Side-chain swaps in a minibinder against a bacterial Pleckstrin homology domain

The surface this binder covers consists of a beta strand, the loops at either end of it and a neighboring helix, all part of a bacterial Pleckstrin homology domain-containing protein.

The target sequence is: MADVIYDNKSQLEQVQSGLLEGETIIAVYDAIGVGTGFLGLTTRRIILQDKSFVGKKFAITSIPYSKVSSVSVVSNKSWAGQFFSSGEIAITVGQHVYEVEFRGSDKAHHAHNLILSLAS

The starting minibinder, 79 residues long, is: GELFVIRLDIELQGGRVVRARYIQEDNGKRREVDLEARKDPDSGEFVIYPRLRDGSDDEQFLDDVKDRLRDLFEKILNQ

Computed backbone of the complex, before any changes:
Amino acid sequence: MADVIYDNKSQLEQVQSGLLEGETIIAVYDAIGVGTGFLGLTTRRIILQDKSFVGKKFAITSIPYSKVSSVSVVSNKSWAGQFFSSGEIAITVGQHVYEVEFRGSDKAHHAHNLILSLAS
Amino acid sequence: GELFVIRLDIELQGGRVVRARYIQEDNGKRREVDLEARKDPDSGEFVIYPRLRDGSDDEQFLDDVKDRLRDLFEKILNQ
């Protein structure tokens, strides 16, 4: 990929700082909702930032694509707006479910399809 | 306003798609669609047959689902 998809340069730089040898970034999506940070997709793994912890702590979770059991996307559309206002994906790894919400359903569908492509 | 919710579930085993399901909820009406590929006896090509889980037949709705998910259906068939 010639260009990296990202919403926030600071989040992109955070992912860049932790890359493994030979690993490149494909996308870094800003995540919304309580305690969320970002969803990063690289050539090797999913990188989730979760800011739900008390204080200034956050978690970084790495999920190799081979460990993904399912990926789901949920989006809704307000009748008044006739557009999806937000979207959510769920990434299942064994018995654990990681939920990420995005501003705009098109971003959630894009992320879902990209994860599916990389994990399949 | 009315809510219109779409969910697409893709289950993987060993990097292969083993199940694909589309779920739509519109003003409390939930429709679940199983995605199935069958070989067309006339053309010899695989064709996606979205099928409502409750067995009902809503041709326009199922065509809309096919159109909405065409790229993904092609990926499922080529696994």

All structures here are computer models of binder and target together, and every outcome is predicted from them rather than measured. Each mutant is compared with the reference, the best design so far. The first reference is the starting design, which has no reliable placement on the target.

The first mutant, I10N, in the binder's first strand, is inferior by the score. Asparagine replaces a hydrophobic side chain that suits strands with a polar one that suits them less. That may be the cost, but neither design sits firmly enough for contacts to confirm it.

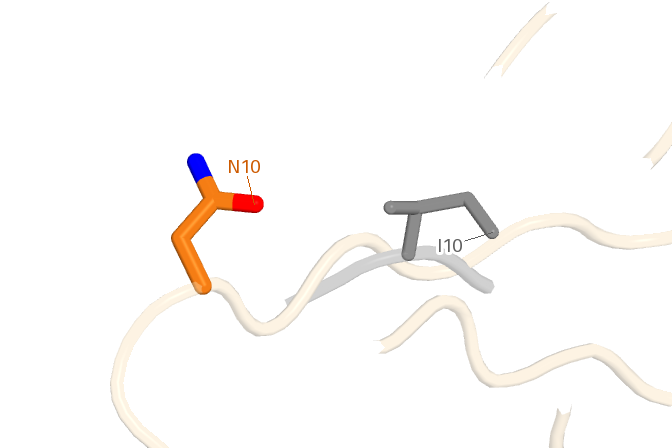
The I10N swap, with the old side chain gray and the new one orange; target residues, blue in these close-ups, are too distant to appear. Only one of the repeated predictions is pictured each time, with dashes for its possible hydrogen bonds; the text goes by what most predictions agree on, which may be fewer bonds.

K75S, in the binder's helix, scores about level with the reference. Trading a long, charged lysine for a small serine leaves the placement unresolved, and the swap is not kept.

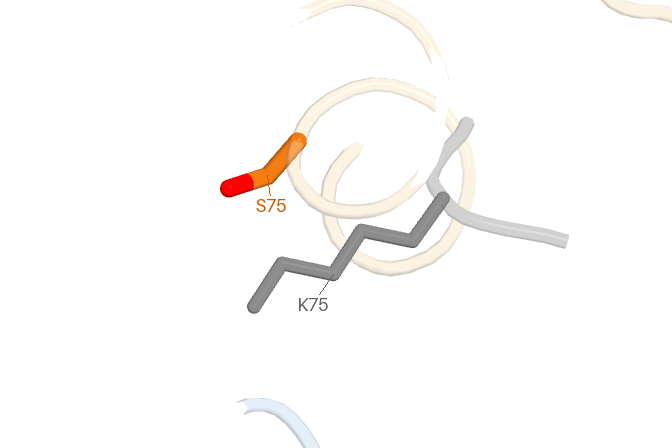
The K75S swap, with no target residue near enough to draw.

The combination I6T+L8D+K75R proves inferior. Two hydrophobic residues of the first strand become polar, which could weaken the binder's core or a binding surface. With no dependable pose, however, the blame cannot be assigned.

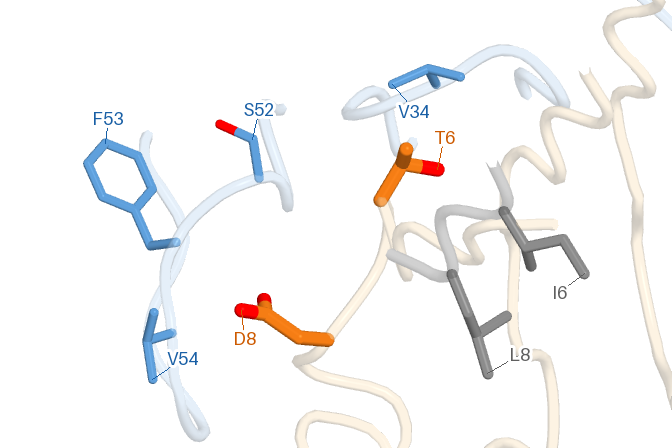
I6T and L8D, with target residues V34, S52, F53 and V54.

With L8G+E11I+L72G, the design is again inferior by the score. Glycine removes leucine's bulk and tends to loosen both strands and helices. This is a plausible cause, though there are no trustworthy contacts to check it against.

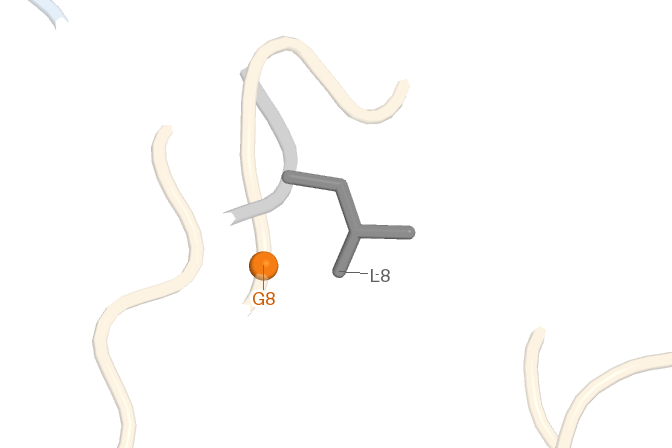
The L8G swap, with no target residue within drawing range.

K75M makes no real difference to the score. Methionine keeps much of lysine's length without its charge, and like serine it leaves the binder's position uncertain.

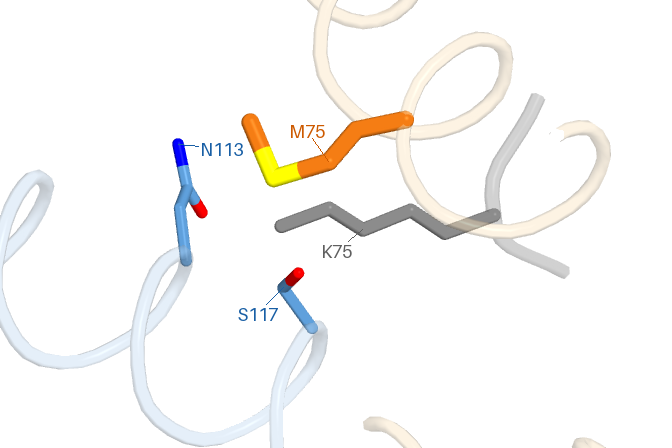
K75M, with target residues N113 and S117.

E2S, in the loop at the binder's N-terminus, roughly ties with the reference. Removing this negative charge does not settle the pose.

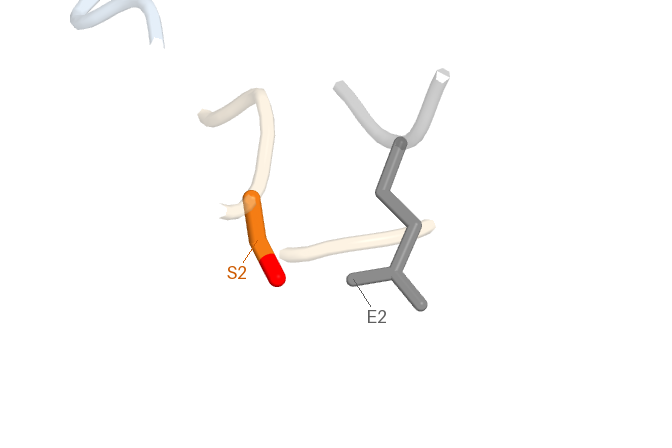
The E2S swap, with no target residue close enough to show.

E11S, in the first strand, is also neutral by the score. Neither glutamate nor serine gives a reliable complex, so the starting design remains the reference.

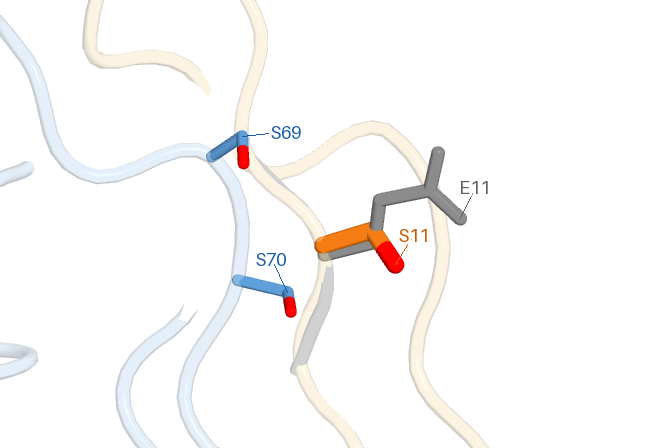
E11S, with target residues S69 and S70.

I10V is superior by the score and becomes the reference. The binder now has a defined pose, in which its V10 forms a backbone-to-backbone hydrogen bond with target V71 and rests against L116 of the target helix. Valine is hydrophobic and beta-branched like isoleucine, but one carbon smaller. Taken with the asparagine result, this suggests a site that needs a nonpolar side chain yet has little room for it.

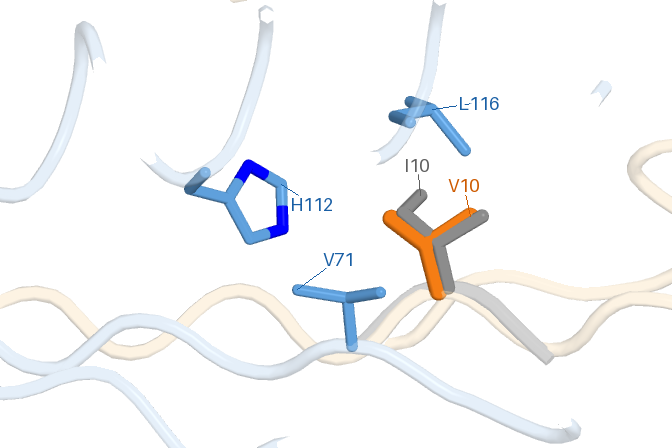
I10V, with target residues V71, H112 and L116.

Added to that design, V5L+F46V+Q60E is superior by a wide margin, and all three swaps carry forward. In the first strand, binder V5 only grazes target V74, S75 and N76, whereas the longer L5 sits against V74. Binder positions 46, in the fourth strand, and 60, in the helix, have no lasting target contact before or after.

Contacts also appear elsewhere: binder L3 meets target S78, binder E11 meets target S70, and binder Q79 hydrogen-bonds to the backbone of target S117. Leucine's reach may help seat the strand, but the other swaps could act through the binder's fold, so none can be credited alone.

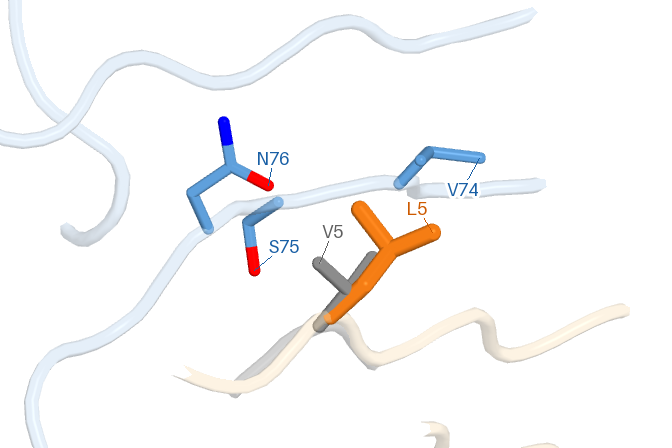
V5L, with target residues V74, S75 and N76.

R7Q, in the first strand, leaves the score essentially unchanged and is not kept. Glutamine lies against target V74 as arginine does, which suggests that this contact needs no positive charge. A new hydrogen bond from the backbone of binder L8 to target H112 brings no clear advantage.

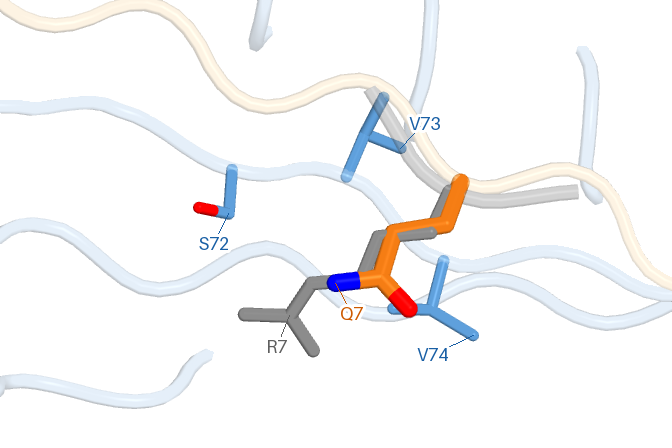
R7Q, with target residues S72, V73 and V74.

F4R, near the start of the same strand, comes out superior and joins the reference. Binder F4 pairs its backbone with target K77 and leans on both K77 and W79. R4 keeps the backbone bond and the W79 contact but gives up the packing against K77, while binder L5 now also touches target N76. Arginine can lie favorably against a tryptophan ring and tolerates solvent better than phenylalanine. Either property may contribute, although the contacts alone do not explain the gain.

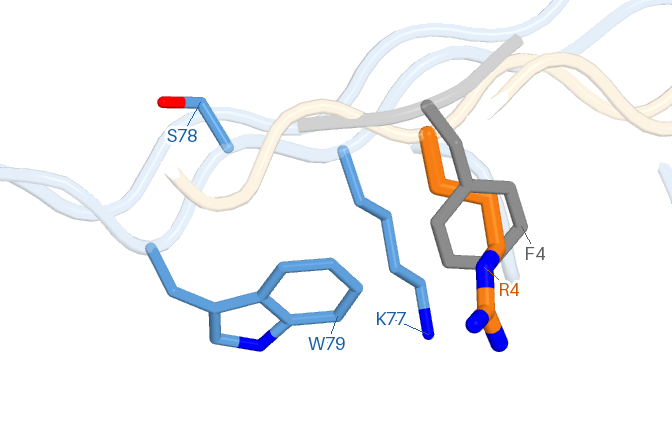
F4R, with target residues K77, S78 and W79.

E2S, tried on this newer reference, is on a par with it by the score. Glutamate and serine both touch target W79 and share a main-chain hydrogen bond with it. That bond requires no particular side chain, which probably explains the tolerance, and E2 stays.

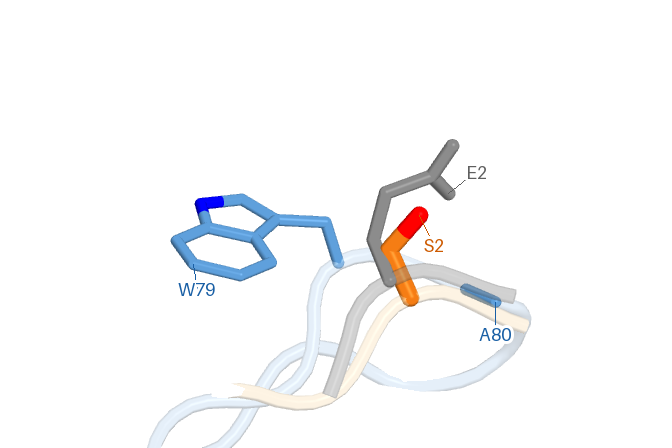
E2S, with target residues W79 and A80.

The mutant E2R+E11D+L69R is far inferior by the score. Binder R2 loses the hold that E2 has on target W79. Binder L3, R4 and L72 also lose their packing against target S78, W79 and N113, respectively.

Meanwhile, new hydrogen bonds form. Where binder E11 only brushes target S69 and S70, D11 bonds to S70, as does the backbone of binder V10. In the binder's helix, R69 bonds to target H109 and N113, whereas L69 has no steady target partner. These polar gains apparently cannot offset the loosened strand end and lost packing, though the share of each swap is unknown.

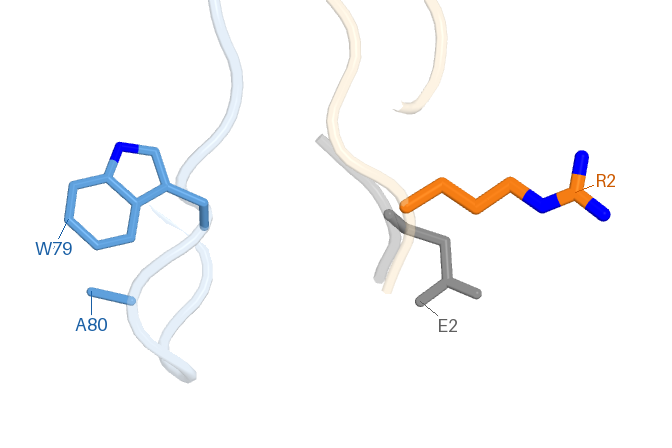
E2R, with target residues W79 and A80.

For R7Y, the score is about the same as the reference's, and arginine is retained. Tyrosine rests on target S72 instead of V74, and binder D9 trades its hydrogen bond to S72 for simple packing. Binder R4 and L5 lose their packing against target W79 and N76, respectively. The interface seems able to absorb these local changes, so not every lost contact carries a penalty.

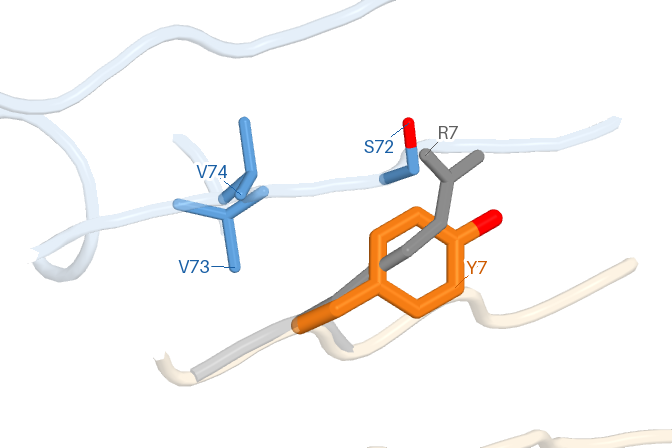
R7Y, with target residues S72, V73 and V74.

L12N, toward the other end of the first strand, is sharply inferior. Binder L12 pairs its backbone with target S69 and nestles against L116 and A119 on the target helix. With asparagine, the binder can no longer be placed reliably. The two side chains are similar in size, so the likely problem is a polar amide facing a hydrophobic patch.

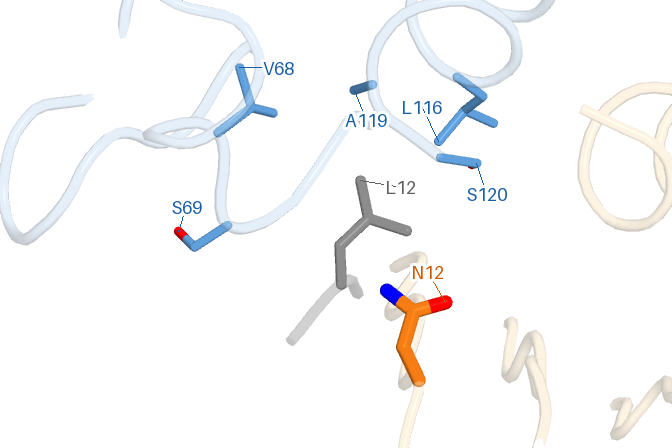
L12N laid onto the earlier pose, with target residues V68, S69, L116, A119 and S120.

By the score, L5P+L12F+L72V is greatly inferior. In the reference, binder L5 contacts target V74 and N76, L12 contacts L116 and A119, and L72 contacts N113 and L116. The mutant has no dependable pose. Proline may distort the strand, phenylalanine may be too bulky, and valine is shorter and less suited to a helix than leucine, but these effects cannot be separated.

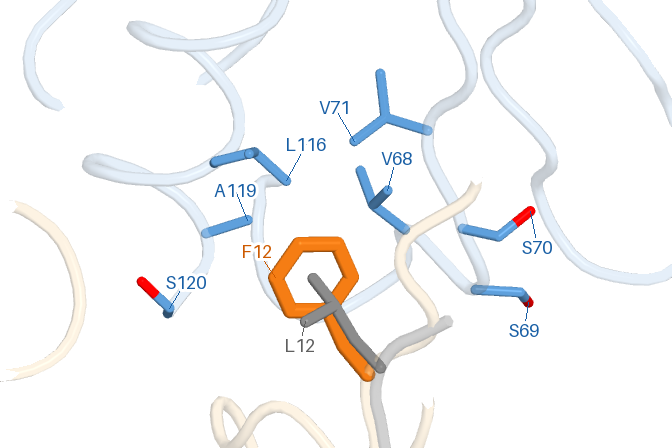
L12F, with target residues V68, S69, S70, V71, L116, A119 and S120.

The best design overall carries F4R+V5L+I10V+F46V+Q60E. It is far superior to the start by the score, and its interface is predicted with confidence.

Its sequence is: GELRLIRLDVELQGGRVVRARYIQEDNGKRREVDLEARKDPDSGEVVIYPRLRDGSDDEEFLDDVKDRLRDLFEKILNQ

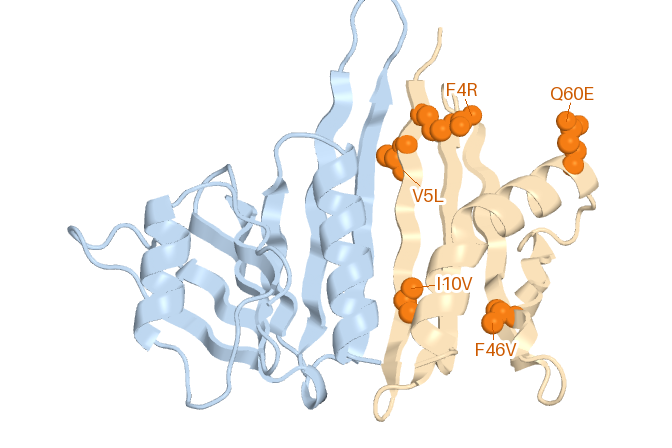
The final complex, with the target pale blue, the binder pale orange and side chains that differ from the start as orange spheres.

Against this target, the predictions favor a binder strand running antiparallel to the target's own. The backbones of binder residues 2, 4, 6, 8, 10 and 12 pair with target W79, K77, S75, V73, V71 and S69, in that order. Hydrophobic side chains gather around target L116, with a compact valine at binder position 10, leucine at 12, and L72 and I76 from the helix. Beside them, binder L8 rests on target H112, and binder K75 and Q79 engage target S117.

Toward the other end, the models prefer arginine to phenylalanine at binder position 4, next to target W79. Leucine at 5 fits against target V74 and N76, although its benefit is seen only alongside other swaps. Position 7 accepts arginine, glutamine or tyrosine, and position 2 accepts glutamate or serine. The predictions argue against a polar residue such as asparagine at 10 or 12. Less certainly, since the evidence comes from combined swaps, they also disfavor polar residues at 6 and 8, glycine or proline in the contacting strand and helix, and extra hydrogen bonds gained at the expense of strand pairing and packing.